# Side-chain substitutions in a minibinder against XisI

A tryptophan on one strand of the XisI protein marks the site considered here, which also takes in an arginine, a helical methionine and several loops bearing aromatic and acidic residues. The binder is a helical miniprotein of 73 residues. All structures are computed, so every effect on binding is a prediction rather than a measurement.

Target sequence: MDKLEQYRNIIKKILTEYYEMSNTQISKKYEFEVSERLAIDENRDQYIWFRFGWDDKKQIQHIIIYLTIKNGKVWVEEDATDLCIVDDLLSAGIPQNDIVLGFHHPSKRVFTEFATA

Starting binder: NMPNATKEEIKAAINLVRIFPNEYFTPQQKLFITDLVPESELEKARIIFEGKDEEERKKAKEEFIAYLESQLQ

Folding the sequences together gives this model.
Amino acid sequence: MDKLEQYRNIIKKILTEYYEMSNTQISKKYEFEVSERLAIDENRDQYIWFRFGWDDKKQIQHIIIYLTIKNGKVWVEEDATDLCIVDDLLSAGIPQNDIVLGFHHPSKRVFTEFATA
Amino acid sequence: NMPNATKEEIKAAINLVRIFPNEYFTPQQKLFITDLVPESELEKARIIFEGKDEEERKKAKEEFIAYLESQLQ
């Protein structure tokens, strides 16, 4: 299995586990107008956990976690959780030099231990 | 009245409290969490969902999770 296919499998597993941790018991107990969605496009390497729907008359559209693969590296484009998905990526075997903190402005990435691009 | 919560529901509530910052809890998540605890824990829940002081919110999360974990013993 090549490096990128390993990264894809790691991302799908972790993101699916997070999605299930937040959604499974609630969906058994409540029907509601806001839904949690998991969108995975392996052809374009887009991995998105998001929610959308209606809280009464207010539309809800939030990206919760957004990961991509670009130029052989895993980009963390958004992590709105308190969990720090980067730690799970490292523990699963993705090296620091193959992780980019995409939620940081490019000029700030040089002050981290992660890849800048 | 004491909620009739399963261990799986309690674990799910712990996960939700760990996962989300206060602006990211949905109304259904708030109901799910508050329905599992007695009235004495509701002020901590309010701080978790609505608190503006980051240290106060972190402390409330820790204490709320400790309560939920005690219900798993």

At the outset, binder Ile19 rests against target Met21, Ser22, Thr81 and Leu83, while binder Phe20 meets the tryptophan, Trp49. The binder's second helix lies along target loops, and its Arg57 and Lys61 form salt bridges with target Asp82. Each variant is made from the current lead, the best design up to that point, and all mutations are in the binder.

## P27I and Q28D

Together, P27I and Q28D are predicted to help binding, and both are carried forward. In the second helix, Ile27 keeps proline's contact with target Asp55 and adds a backbone hydrogen bond to it, plausibly because isoleucine has the amide hydrogen that proline lacks. Asp28 lies against target Phe32, as glutamine did. Binder Glu9 loses its salt bridge to target Lys29, and neither mutation can be credited alone.

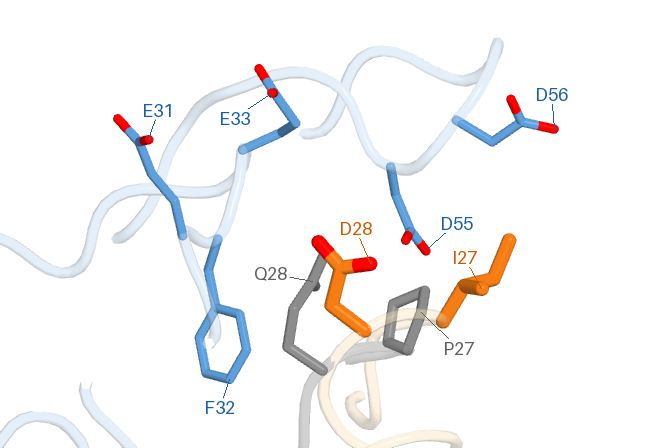
P27I and Q28D, with old side chains in gray, new ones in orange and target residues, including Phe32 and Asp55, in blue. Each close-up shows one of several predicted models, with close polar atoms joined by dashes; a bond that most other predictions lack is treated as absent in the text.

## I19V and F32W

Carrying I19V and F32W, the binder is expected to bind worse than the current lead. The shorter Val19, in the first helix, loses target Ser22, and neighboring Phe20 loses target Ile64. In the second helix, Trp32 adds target Ile26 and Phe32 to its contacts. Looser packing around position 19 may outweigh that gain.

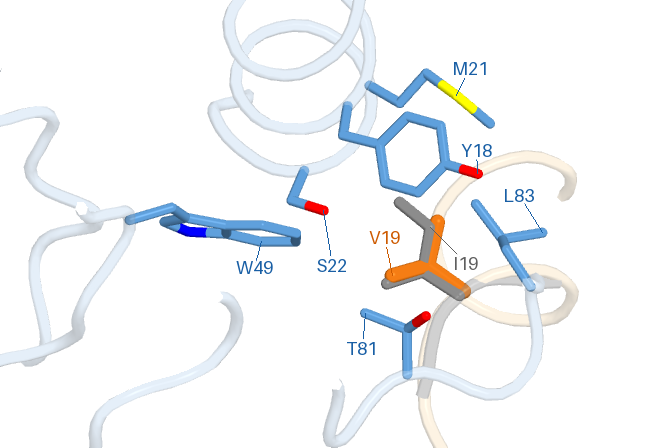
I19V among target Met21, Ser22, Thr81 and Leu83.

## L31K

Variant L31K has higher predicted affinity and becomes the current lead. Leu31, in the second helix, only grazes target Tyr30, and lysine finds no lasting partner. The contacts do not explain the gain, although a charged residue may suit an exposed position better.

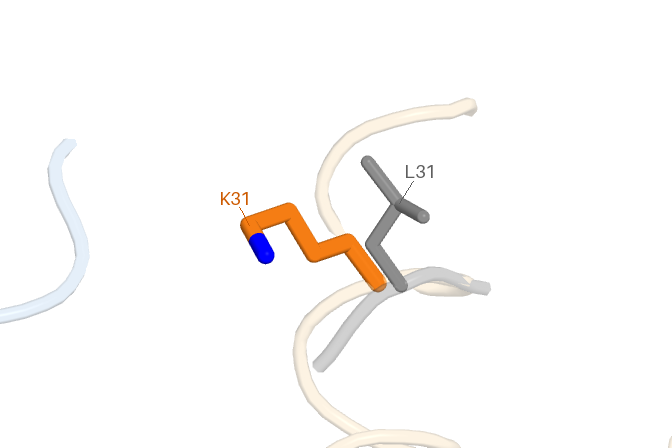
L31K, with no target residue near enough to be drawn.

## E9D

The binder bearing E9D is modeled to hold the target better, and the mutation is kept. Glu9, in the first helix, hydrogen-bonds to target Ser27 and, in the current lead's model, pairs with Lys29. Aspartate gives up that salt bridge but bonds to both the side chain and backbone of Ser27. Binder Ala12 and Asn15 also gain target Thr24, and binder Leu16 gains target Phe32, suggesting that the shorter acid seats the helix more closely.

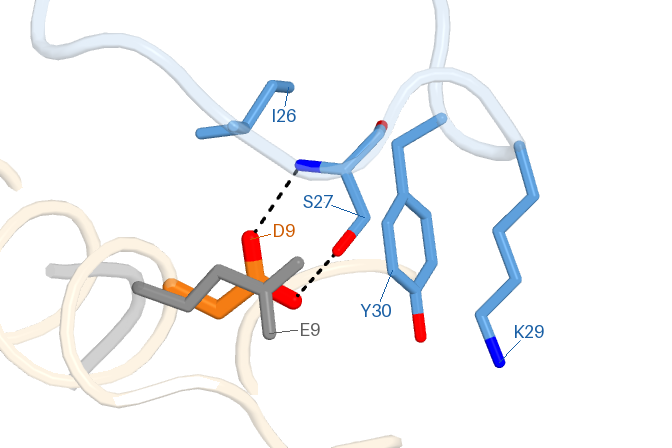
E9D beside target Ser27, Lys29 and Tyr30.

## F20Y and F32H

F20Y with F32H is predicted to hurt binding severely. In the loop after the first helix, Tyr20 gains a hydrogen bond to target Glu36 and still touches Arg51, but loses Trp49 and Ile64. His32 retains target Ile26 while losing Tyr30 and Phe32, and binder Asp28 and Asp35 lose hydrogen bonds. Making both hydrophobic patches more polar at once probably costs more than the new bond returns.

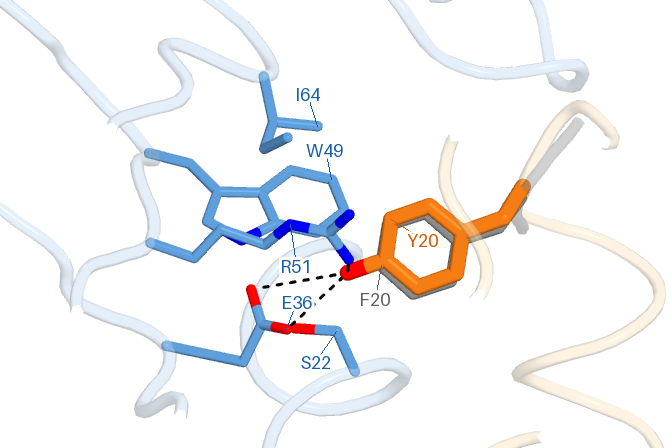
F20Y with target Glu36, Trp49, Arg51 and Ile64.

## F20K, Y24L and I27R

With F20K, Y24L and I27R, the binder is expected to bind like the current lead, which stays in place. Lys20 trades aromatic packing for a salt bridge with target Glu36, close to the like charge of Arg51. In the same loop, Leu24 keeps the backbone bond to target Arg51 but loses His62, Ile64 and Ala80. Arg27 adds a salt bridge with target Asp56, so new charge pairs may offset the lost packing.

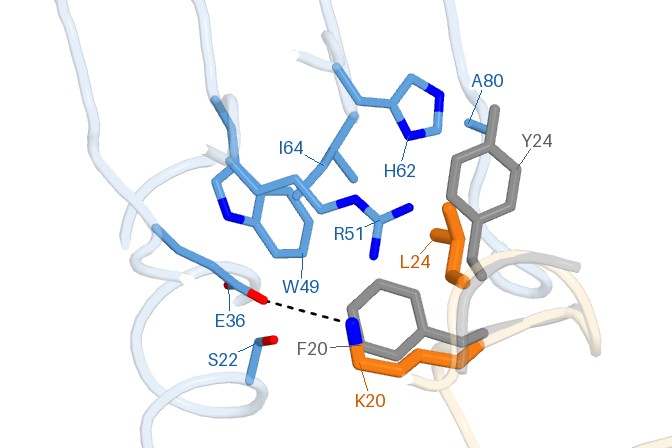
F20K and Y24L near target Glu36, Trp49, Arg51 and His62.

## E8I, D28P and K61E

Computed affinity is far lower for the variant combining E8I, D28P and K61E. Position 8 remains marginal to the interface. Pro28 still meets target Phe32 but loses aspartate's hydrogen bond to the backbone of target Glu33. In the fourth helix, charge reversal at position 61 removes a salt bridge to target Asp82, and binder Asp9 also leaves target Ser27. Any of these losses could contribute.

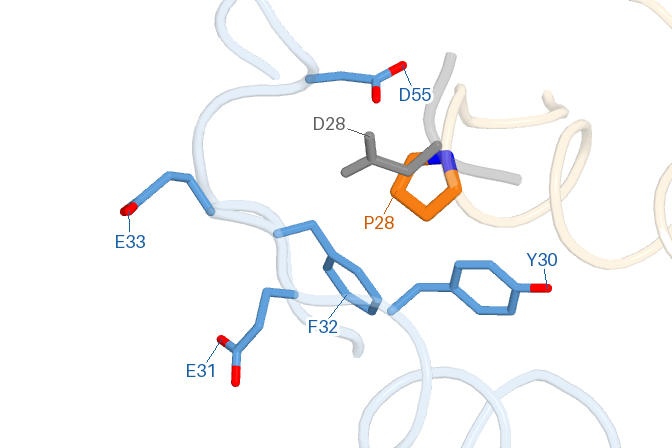
D28P beside target Phe32 and Glu33.

## F49L

The binder bearing F49L is predicted to stick about as well as the current lead, and the mutation is not retained. Neither side chain makes a persistent target contact from this position in the third helix, which fits the neutral result.

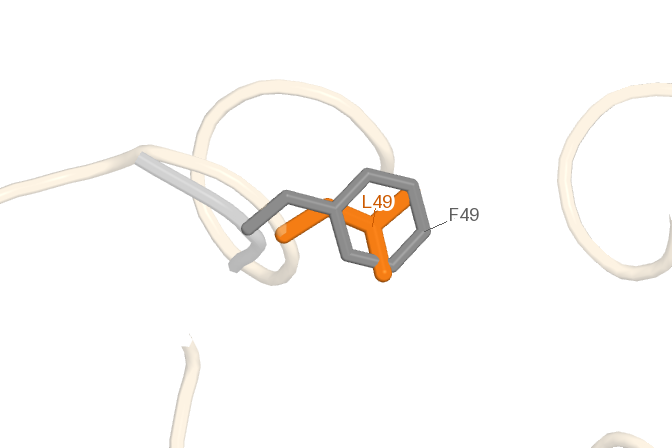
F49L, with no target residue close enough to show.

## L16S and I19Q

In the models, L16S with I19Q greatly weakens binding. Ser16 loses leucine's contact with target Phe32. Gln19 preserves the backbone bond to target Asp82 and adds a bond to the Tyr18 backbone, but loses Trp49 and Thr81. This face of the first helix appears to need nonpolar bulk.

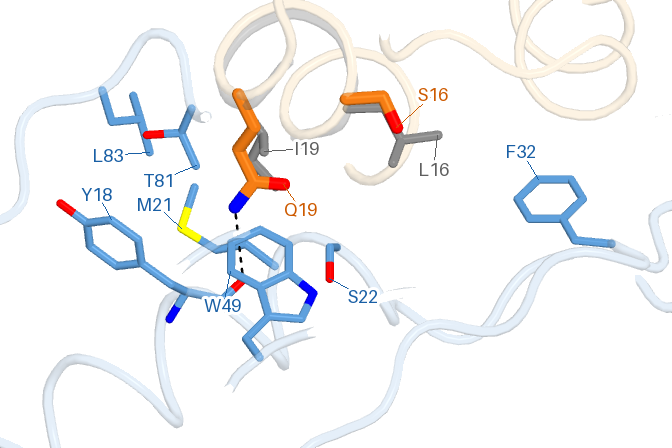
L16S and I19Q with target Tyr18, Met21, Phe32 and Trp49.

## A12L, N15S and I19M

Carrying A12L, N15S and I19M, the binder is expected to bind far worse than the current lead. Leu12 meets target Gln25 and Ile26 instead of Thr24, Ser15 loses hydrogen bonds to target Met21 and Thr24, and Met19 loses target Thr81. Binder Asp9 and Leu16 also shed contacts, suggesting a poorer fit along the whole first helix.

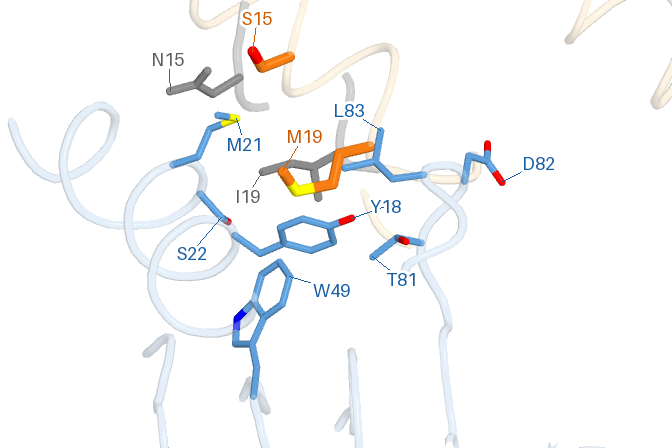
N15S and I19M near target Met21, Trp49, Thr81 and Leu83.

## D28M

Variant D28M has far lower predicted affinity than the current lead. Methionine still lies against target Phe32, but the hydrogen bond to the Glu33 backbone disappears, as does that between binder Asn15 and target Thr24. Because this mutation comes alone, it isolates the value of Asp28, whose carboxylate probably anchors the target loop in a way that packing cannot.

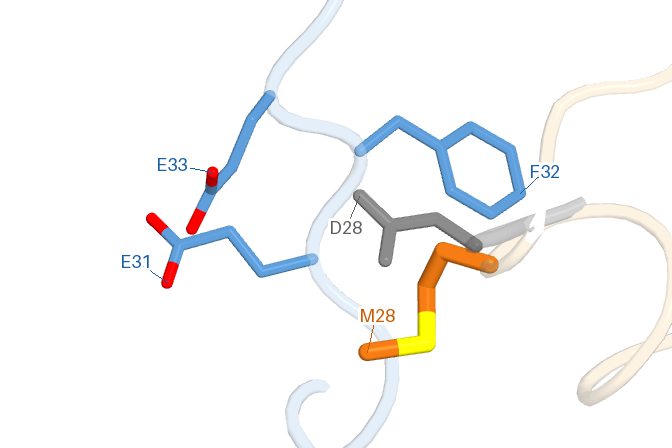
D28M beside target Glu31, Phe32 and Glu33.

## E8R, L16K and D28N

The binder bearing E8R, L16K and D28N is modeled to hold the target far less well. It adopts a different pose, with Arg8 on target Leu83, Lys16 bonded to the backbone of target Asp79 and Thr81, and Asn28 bonded to target Ile63 and Glu78. Positions 16 and 28 both leave target Phe32. The new bonds belong to a rearranged complex and say little about each mutation separately.

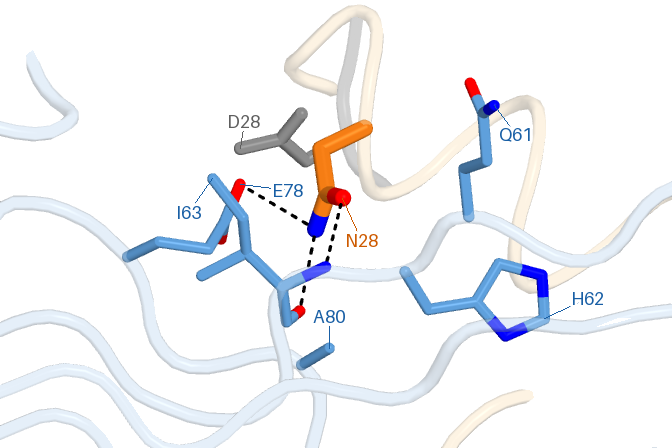
D28N near target Ile63 and Glu78, with the old binder laid onto the new pose.

## L16M

L16M is predicted neither to help nor to hurt binding, so leucine stays. Methionine preserves the contact with target Phe32, although binder Phe20 loses target Ile64. A hydrophobic side chain of similar size seems sufficient here.

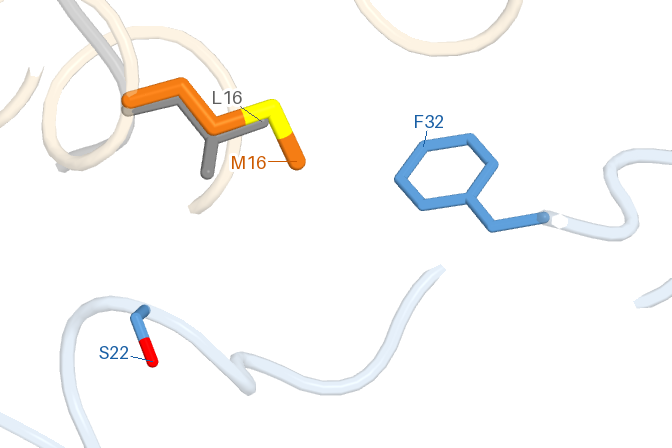
L16M with target Ser22 and Phe32.

## P3A, N22R and L42K

With P3A, N22R and L42K, the binder is expected to bind better, and all three join the current lead. Positions 3 and 22 lie in loops and position 42 in the third helix, and none engages the target steadily before or after. Binder Asp35 even loses its hydrogen bond and packing with target Tyr30. The contacts leave this gain unexplained.

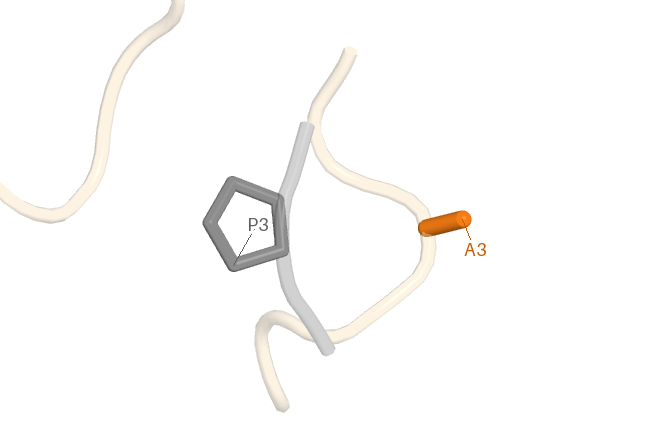
P3A, with the old binder laid onto the new pose and no target residue near enough to be drawn.

## D9E, I27E and K52E

Computed affinity is lower for the variant combining D9E, I27E and K52E. Glu9 regains target Lys29 and bonds to Tyr30 but leaves Ser27, while binder Asn15 and Leu16 lose the contacts gained with E9D. Glu27 keeps its backbone bond yet brings a negative charge close to target Asp55, and position 52 stays off the interface. Both a shifted helix and charge repulsion are plausible causes.

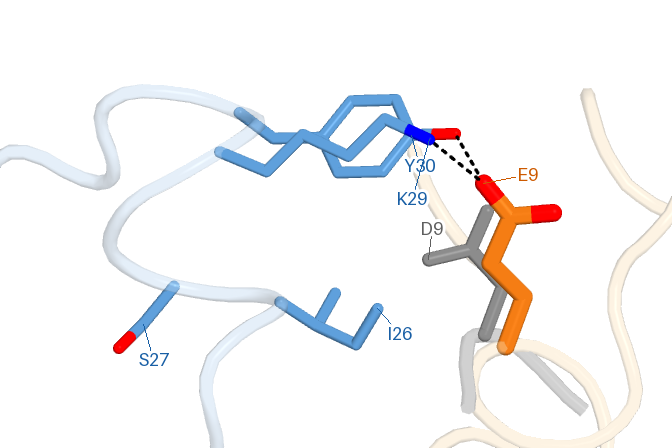
D9E beside target Ile26, Ser27, Lys29 and Tyr30.

## A12Y

The binder bearing A12Y is predicted to stick less well than the current lead. Alanine touches only target Thr24, whereas tyrosine also reaches Ile26 and Phe32 and bonds to the Ser22 backbone. However, binder Leu16 loses target Phe32, and binder Arg57 loses its salt bridge to target Asp82. The large ring seems to gain its contacts at the expense of existing ones.

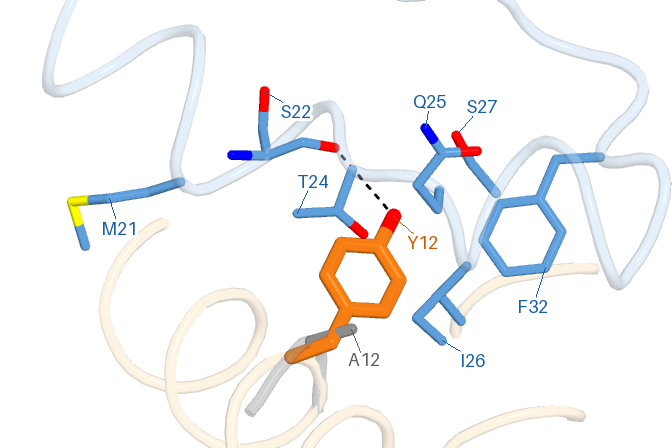
A12Y among target Ser22, Thr24, Ile26 and Phe32.

## The resulting design and what XisI favors

The best design carries P3A, E9D, N22R, P27I, Q28D, L31K and L42K. It is predicted to bind far better than the starting binder, and its interface is modeled with confidence.

Final binder: NMANATKEDIKAAINLVRIFPREYFTIDQKKFITDLVPESEKEKARIIFEGKDEEERKKAKEEFIAYLESQLQ

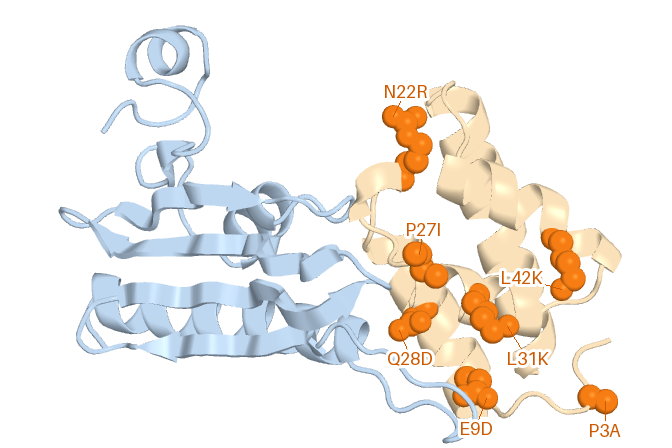
The final complex, with the target in pale blue, the binder in pale orange and side chains that differ from the start as orange spheres.

The predictions favor a first helix that fits closely against the target: a short acid at binder position 9 for target Ser27, a small residue at 12, and leucine or methionine at 16 for target Phe32. Binder Asn15 bonds to target Thr24, and Ile19 covers target Met21, Trp49, Thr81 and Leu83. Every variant replacing Ile19 fares worse, though each includes other mutations.

In the following loop, binder Phe20 and Tyr24 supply aromatic packing around target Trp49, Arg51 and Ile64, although a combination with new salt bridges to Glu36 and Asp56 does about as well. In the second helix, the models favor a backbone bond from position 27 to target Asp55, phenylalanine at 32 and, most clearly, aspartate at 28 for the backbone of target Glu33. Positive charges at binder positions 57 and 61 complement target Asp82.

The predictions argue against bulk at position 12 and loss of the aspartate at 28. With less certainty, since the mutations come in groups, they also disfavor polar residues at 16 and 19 and acids facing target Asp55 or Asp82. Throughout, an added contact is a poor guide to predicted affinity when it displaces those already holding the binder in place.